Side-chain changes in an antibody Fv designed against a clostridial DUF2922 protein

The target is a DUF2922 domain-containing protein from Clostridium, or possibly one domain of it: MNNVLVLSFIVEDGSKFNIRITDPKMNLSEDEIRDAMEIIKDESSNVFKKRIVAFNGAEFIETVTNNLF

The starting antibody Fv has these variable domains: VH: QVQLVESGGGVVRPGRSLRLSCAASGFTFSRYEMNWVRQAPGKGLEWVAYINSRGTVKYYRDSVKGRFTISRDDSKNTLYLQMNSLRTEDTAVYYCARQNYETSSSGRFKLAVDVWGLGTTVTVSS VL: DIVMTQSPLSLSVTPGEPASISCRSSQSLLTDTDENFVDWYLQKPGHSPQLLIYLGSYRASGVPDRFSGSGSGTEYTLKISRVEAEDVGVYYCMQLLRYPRTFGQGTKLEIK

The site combines an acidic helical stretch of the target, from Asp31 to Glu43, with strand and loop residues from Ile10 to Lys16 and from Arg51 to Ala58. Heavy-chain CDR-H1 and CDR-H2 face the helical stretch, CDR-H3 lies against target Phe55 to Gly57, and light-chain CDR-L1 and CDR-L3 cover the area around target Ile10 and Glu12. Numbering is sequential along each chain.

All structures and effects described here come from structure prediction, and no binding has been measured. Each step is made from, and compared with, the best design so far, called the reference.

The first step changes heavy-chain Arg54 to Leu, and predicted affinity falls. In CDR-H2, the arginine rests against target Ile39 and forms a salt bridge with target Asp42. Leucine offers a nonpolar surface but no charge, and the variant cannot be placed on the target with confidence. Loss of the salt bridge is a likely cause.

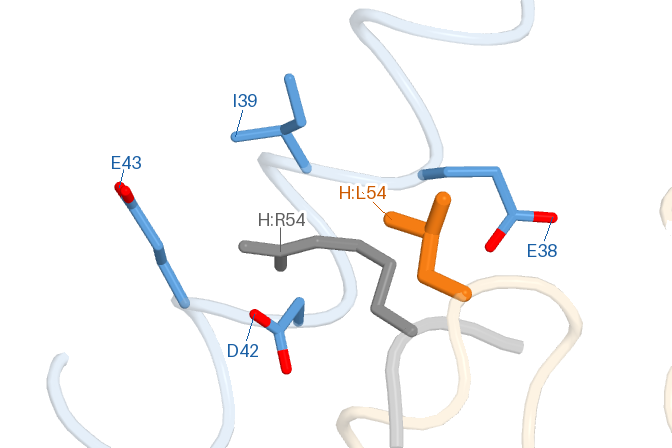
Heavy-chain Arg54 to Leu, with the old side chain in gray, the new one in orange, and target Glu38, Ile39, Asp42 and Glu43 in blue. The close-ups each come from a single predicted structure, whose polar contacts are dashed; the text follows the consensus of the predictions, so the two can differ.

Changing heavy-chain Arg54 to Tyr gives a much poorer predicted binder, again with no reliable pose. Tyrosine can both pack and donate a hydrogen bond, but it cannot balance the charge of target Asp42, and its rigid ring may fit badly. Together, the two substitutions suggest that this position needs a flexible, positive side chain.

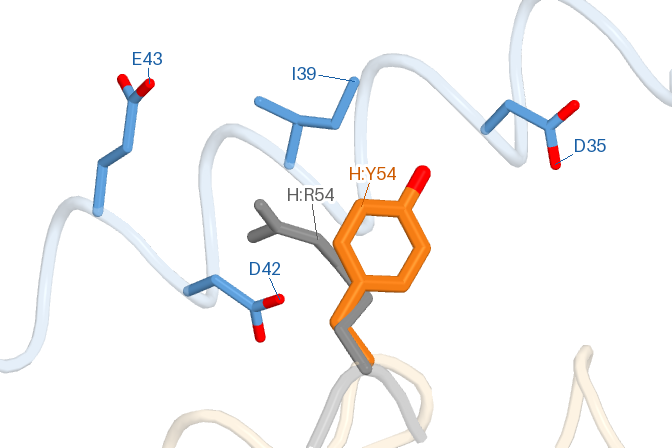
Heavy-chain Arg54 to Tyr, beside target Asp35, Ile39, Asp42 and Glu43.

Predicted affinity falls on changing heavy-chain Arg31 to Glu. This CDR-H1 arginine lies near the like charge of target Arg34 but forms salt bridges with target Asp35 and Glu38. The variant's placement is uncertain; presumably, repulsion from the acidic residues outweighs any attraction to the target arginine.

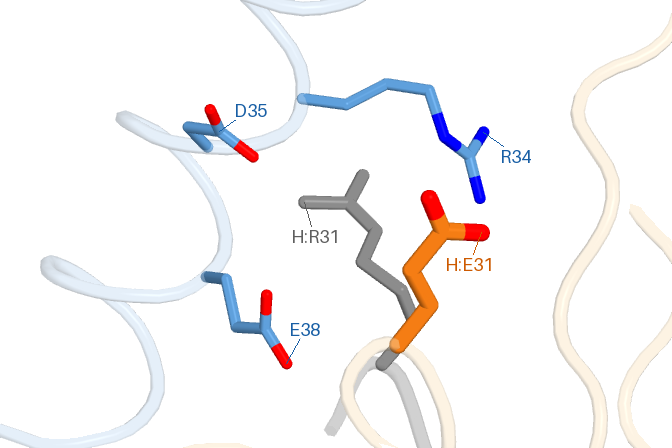
Heavy-chain Arg31 to Glu, with target Arg34, Asp35 and Glu38.

The next step combines heavy-chain Ser53 to Thr with light-chain Thr33 to Val, and predicted affinity rises. In CDR-H2, serine only grazes target Glu38, whereas threonine hydrogen-bonds to it, perhaps because the added methyl group orients the hydroxyl. In CDR-L1, valine keeps the packing against target Ile10, Lys16 and Asn56 while replacing a hydroxyl with a methyl, which may suit the isoleucine. Either change or both could be responsible, and the pair is carried forward in the new reference.

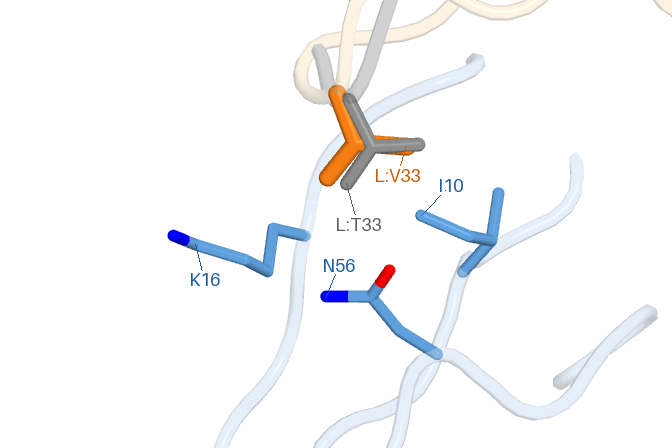
Light-chain Thr33 to Val, with target Ile10, Lys16 and Asn56.

Light-chain Asp34 to Gly leaves predicted affinity about the same. Neither residue at this CDR-L1 position makes a lasting contact with the target. Elsewhere, the like charges of heavy-chain Glu33 and target Asp42 are no longer close, without evident benefit, and the reference stands.

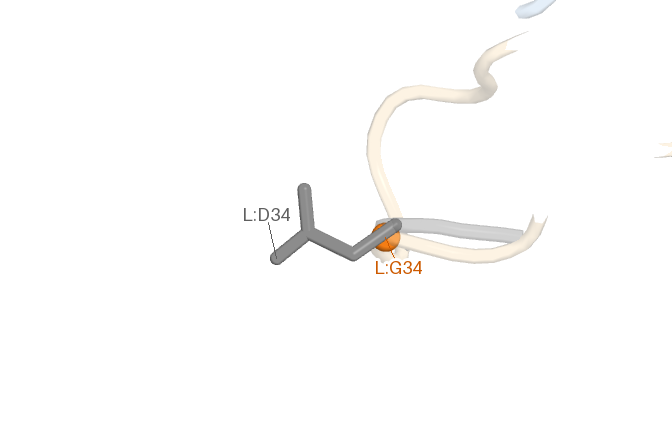
Light-chain Asp34 to Gly, with no target residue near enough to draw.

Changing heavy-chain Phe109 to Met yields a comparable predicted binder and is not kept. The CDR-H3 phenylalanine lies against target Phe55 and Asn56, while methionine only brushes target Arg34 and Phe55. The looser packing costs little, suggesting that another large hydrophobic residue can stand in for the ring.

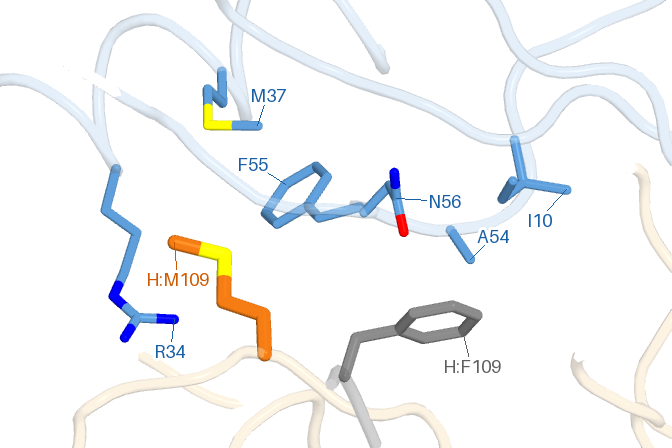
Heavy-chain Phe109 to Met, among target Ile10, Arg34, Met37, Ala54, Phe55 and Asn56.

With heavy-chain Val57 to Tyr, the design is a poorer predicted binder. The CDR-H2 valine simply rests on target Asp42. Tyrosine packs against target Asp42 and Glu43 and hydrogen-bonds to target Glu43, Asn46 and the Asp42 backbone. However, heavy-chain Tyr101 loses its hydrogen bond to the backbone of target Val53 and its packing against target Ala54. The larger residue may gain its local contacts at the expense of the fit of CDR-H3.

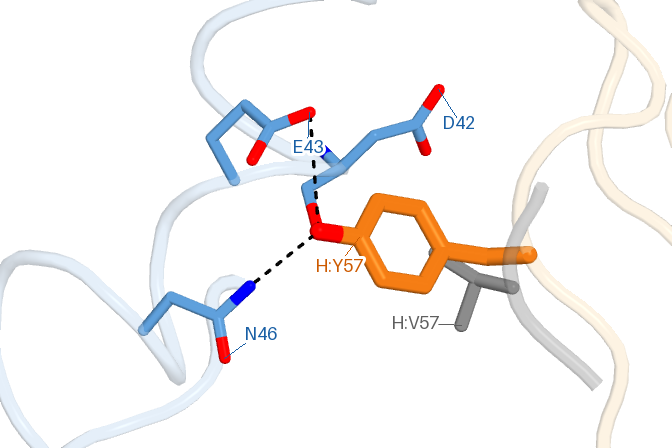
Heavy-chain Val57 to Tyr, with target Asp42, Glu43 and Asn46.

Light-chain Asp32 to Asn makes predicted affinity fall sharply. The CDR-L1 aspartate forms a backbone-to-backbone hydrogen bond with target Gly14, lies against target Ser15 and hydrogen-bonds to the backbone of target Lys16. Asparagine is almost the same size, yet no dependable pose emerges. The charged carboxylate, a stronger hydrogen-bond acceptor than an amide, may be what secures the loop on this strand.

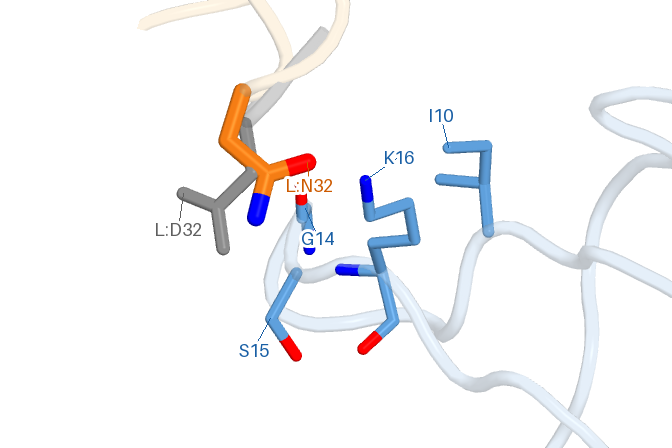
Light-chain Asp32 to Asn, with target Ile10, Gly14, Ser15 and Lys16.

Predicted affinity is essentially unchanged by light-chain Ser57 to Lys, which is not retained. Neither side chain engages the target steadily from this part of CDR-L2, so the added charge seems to have no partner. Heavy-chain Glu33 again moves away from target Asp42 to no apparent advantage.

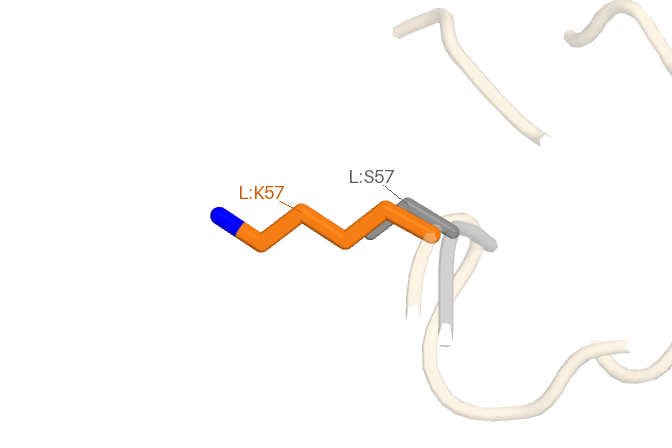
Light-chain Ser57 to Lys, with no target residue within drawing range.

Changing light-chain Leu97 to Lys produces a far poorer predicted binder. The CDR-L3 leucine packs against target Glu12, so a lysine might seem well placed for a salt bridge, but the variant has no well-defined position on the target. Leucine probably supplies a close nonpolar fit where a charged group would be costly to bury.

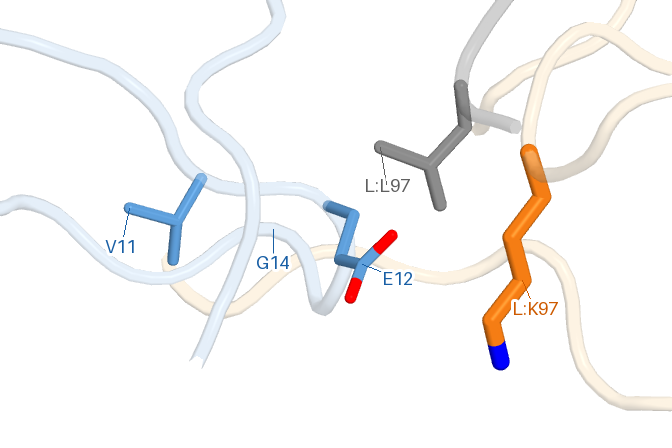
Light-chain Leu97 to Lys, with target Val11, Glu12 and Gly14.

Heavy-chain Thr103 to Val and heavy-chain Val113 to Thr are made together in CDR-H3, and predicted affinity falls. The glancing contact of Thr103 with target Gly57 disappears, while position 113 has no stable target contact in either form. Heavy-chain Tyr101 also loses its hydrogen bond to the backbone of target Val53. An altered loop shape is plausible, but this step cannot separate the two changes.

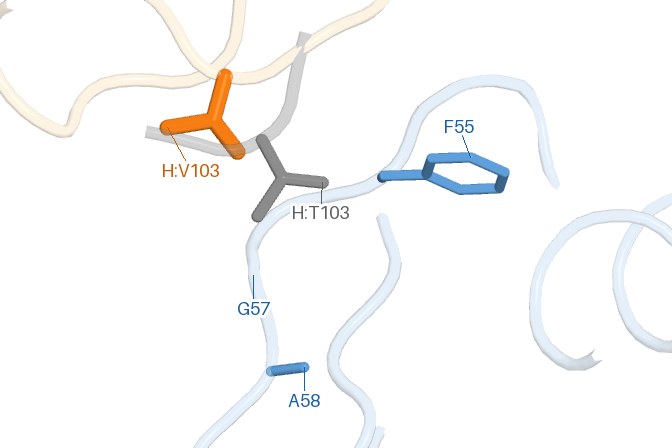
Heavy-chain Thr103 to Val, with target Phe55, Gly57 and Ala58.

Light-chain Gly56 to Asn gives a better predicted binder, which becomes the reference. This CDR-L2 position has no persistent contact with the target before or after, so the contacts do not explain the gain. Replacing glycine may restrict the loop's flexibility, though that is conjecture.

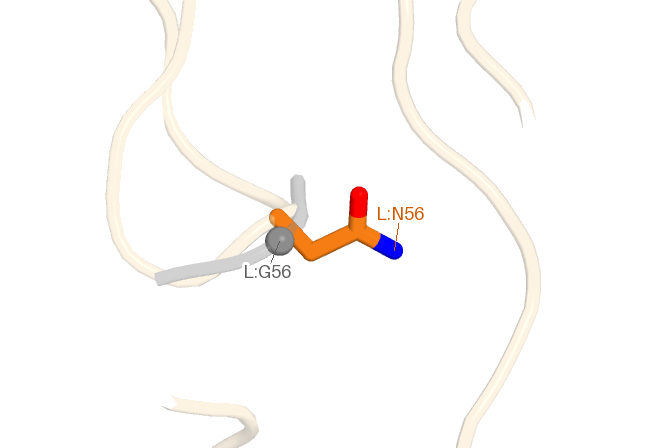
Light-chain Gly56 to Asn, with no target residue close enough to show.

When heavy-chain Thr103 to Val is made alone, predicted affinity falls. In the present reference the threonine has no steady partner on the target, whereas valine packs against target Phe55. Heavy-chain Asn52 also gains packing against target Asp42, and heavy-chain Tyr101 a hydrogen bond to target Glu38. In exchange, heavy-chain Thr53 loses its packing against target Glu38, and light-chain Val33 its packing against target Lys16 and Asn56. Valine appears to shift the interface unfavorably, and may have contributed to the earlier paired result.

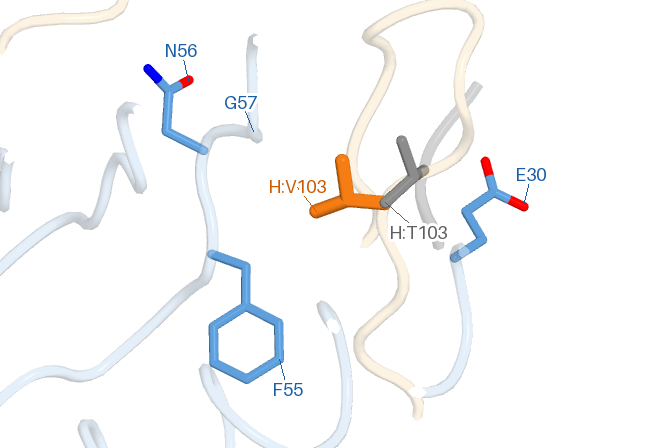
Heavy-chain Thr103 to Val, with target Glu30, Phe55, Asn56 and Gly57.

Heavy-chain Arg108 to Lys has little effect on predicted affinity, and the reference stays. The CDR-H3 arginine only skims target Asn56, and lysine keeps the charge without any consistent contact. That marginal interaction seems to contribute little.

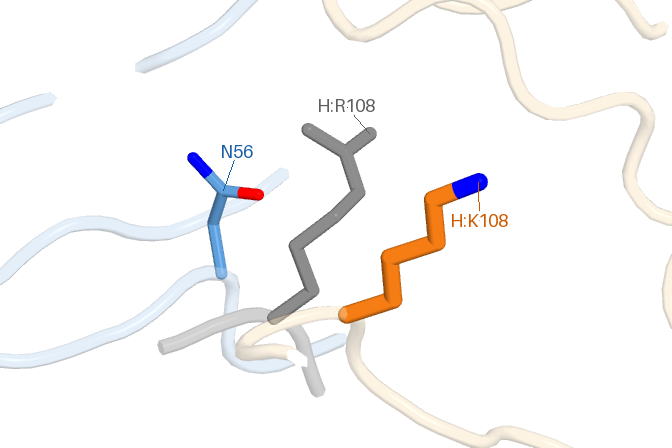
Heavy-chain Arg108 to Lys, near target Asn56.

Predicted affinity falls steeply with heavy-chain Thr53 to Arg. Threonine both hydrogen-bonds to and packs against target Glu38; arginine keeps only the packing and forms no salt bridge despite its complementary charge. Heavy-chain Arg54 and Phe109 gain packing against target Glu38 and Ala54, respectively, but heavy-chain Arg31 loses its salt bridge to target Asp35, and light-chain Val33 parts from target Lys16 and Asn56. The long side chain probably crowds a space better suited to a small hydroxyl-bearing residue.

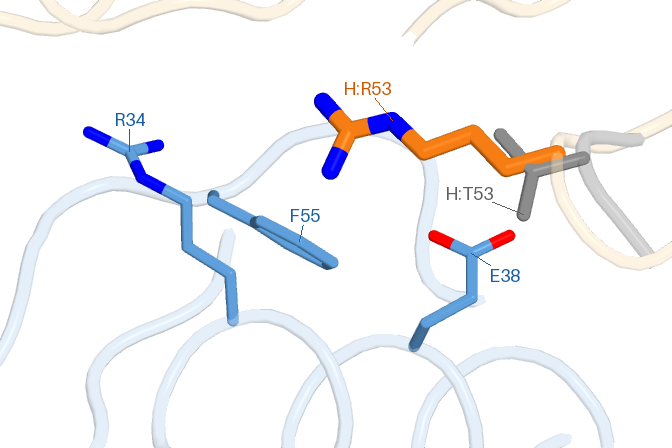
Heavy-chain Thr53 to Arg, with target Arg34, Glu38 and Phe55.

Pairing heavy-chain Tyr59 to His with light-chain Asp32 to Asn gives a much poorer predicted binder. In the reference, the CDR-H2 tyrosine lies against target Arg51 and the aspartate holds target Gly14 to Lys16; the variant has no trustworthy pose. The light-chain change alone had a similar effect earlier and could account for the result, leaving the effect of histidine unknown.

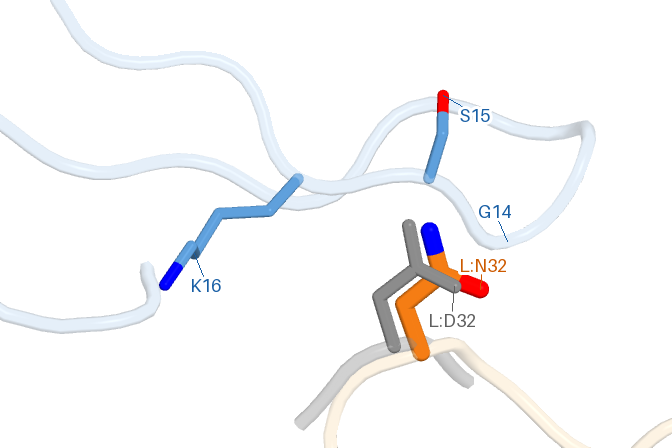
Light-chain Asp32 to Asn, with target Gly14, Ser15 and Lys16.

On changing heavy-chain Tyr32 to His, predicted affinity rises, and the variant becomes the reference. Neither CDR-H1 residue touches the target consistently. Elsewhere, hydrogen bonds to the target backbone appear between heavy-chain Arg31 and target Asp31, heavy-chain Tyr101 and target Phe55, and the backbone of heavy-chain Gly107 and target Ala58. Heavy-chain Arg54 meanwhile loses its packing against target Ile39. The smaller ring may act indirectly, letting CDR-H1 and CDR-H3 settle closer to the target.

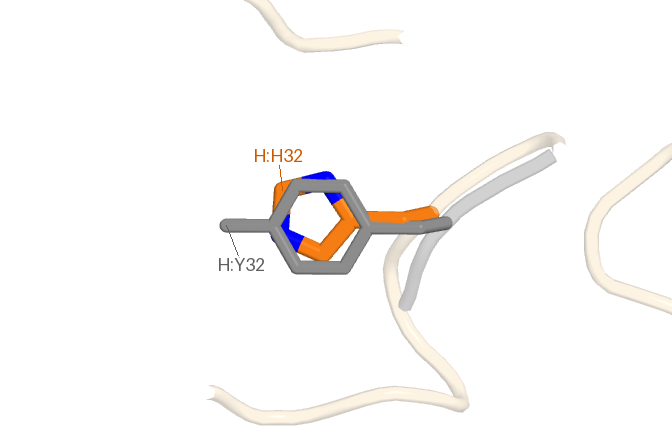
Heavy-chain Tyr32 to His, with no target residue near enough to appear.

Light-chain Thr31 to Met makes the design a far poorer predicted binder. The CDR-L1 threonine fits against target Ile10 and Gly14, and with methionine no clear binding arrangement is found. Because glycine lets a partner approach the backbone closely, there may be no room here for a longer side chain.

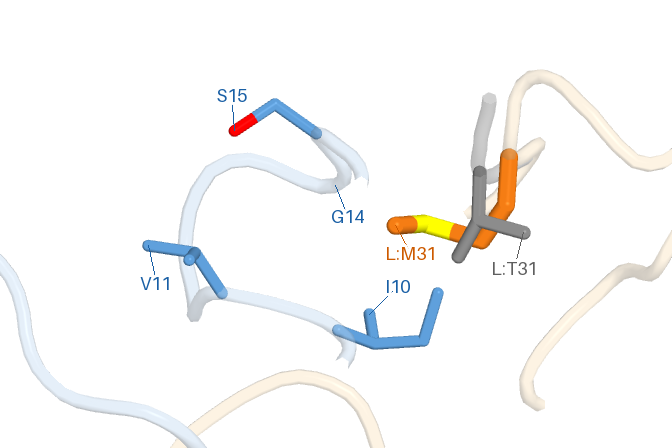
Light-chain Thr31 to Met, laid onto the earlier design's pose, with target Ile10, Val11, Gly14 and Ser15.

The best design overall carries heavy-chain Tyr32 to His and Ser53 to Thr, together with light-chain Thr33 to Val and Gly56 to Asn. It is a far better predicted binder than the starting Fv, although confidence in its modelled interface is only moderate.

Its sequence is: VH: QVQLVESGGGVVRPGRSLRLSCAASGFTFSRHEMNWVRQAPGKGLEWVAYINTRGTVKYYRDSVKGRFTISRDDSKNTLYLQMNSLRTEDTAVYYCARQNYETSSSGRFKLAVDVWGLGTTVTVSS VL: DIVMTQSPLSLSVTPGEPASISCRSSQSLLTDVDENFVDWYLQKPGHSPQLLIYLNSYRASGVPDRFSGSGSGTEYTLKISRVEAEDVGVYYCMQLLRYPRTFGQGTKLEIK

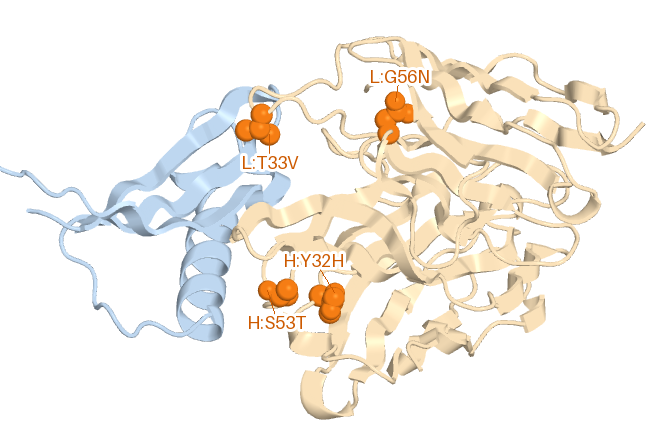
The whole final complex, with the target in pale blue, the binder in pale orange and the side chains that differ from the start as orange spheres.

Along the target's acidic helical stretch, the predictions favor arginine at heavy-chain positions 31 and 54, the former pairing with target Asp31, Asp35 and Glu38 and the latter with target Asp42. Heavy-chain Glu33 complements target Lys41, though it was never varied. Compact residues are preferred nearby, with a small hydroxyl-bearing side chain at heavy-chain position 53 and valine over tyrosine at 57. On the strand and loop around target Gly14, the predictions favor the short light-chain Thr31, the carboxylate of light-chain Asp32 and the nonpolar light-chain Leu97. Light-chain Val33 also fits here, but its benefit is seen only together with heavy-chain Thr53.

Against target Ala54 to Ala58, the modelled interface uses packing and backbone hydrogen bonds from heavy-chain Tyr101, Gly107 and Phe109, with methionine tolerated at 109 and threonine preferred to valine at 103. Heavy-chain His32 and light-chain Asn56 are favored despite lacking steady contact with the target. The predictions argue against removing the charges at heavy-chain 31 and 54 or light-chain 32, against adding a positive residue merely because an acidic one lies opposite, and against enlarging small contact residues, since new local contacts can cost others across the interface.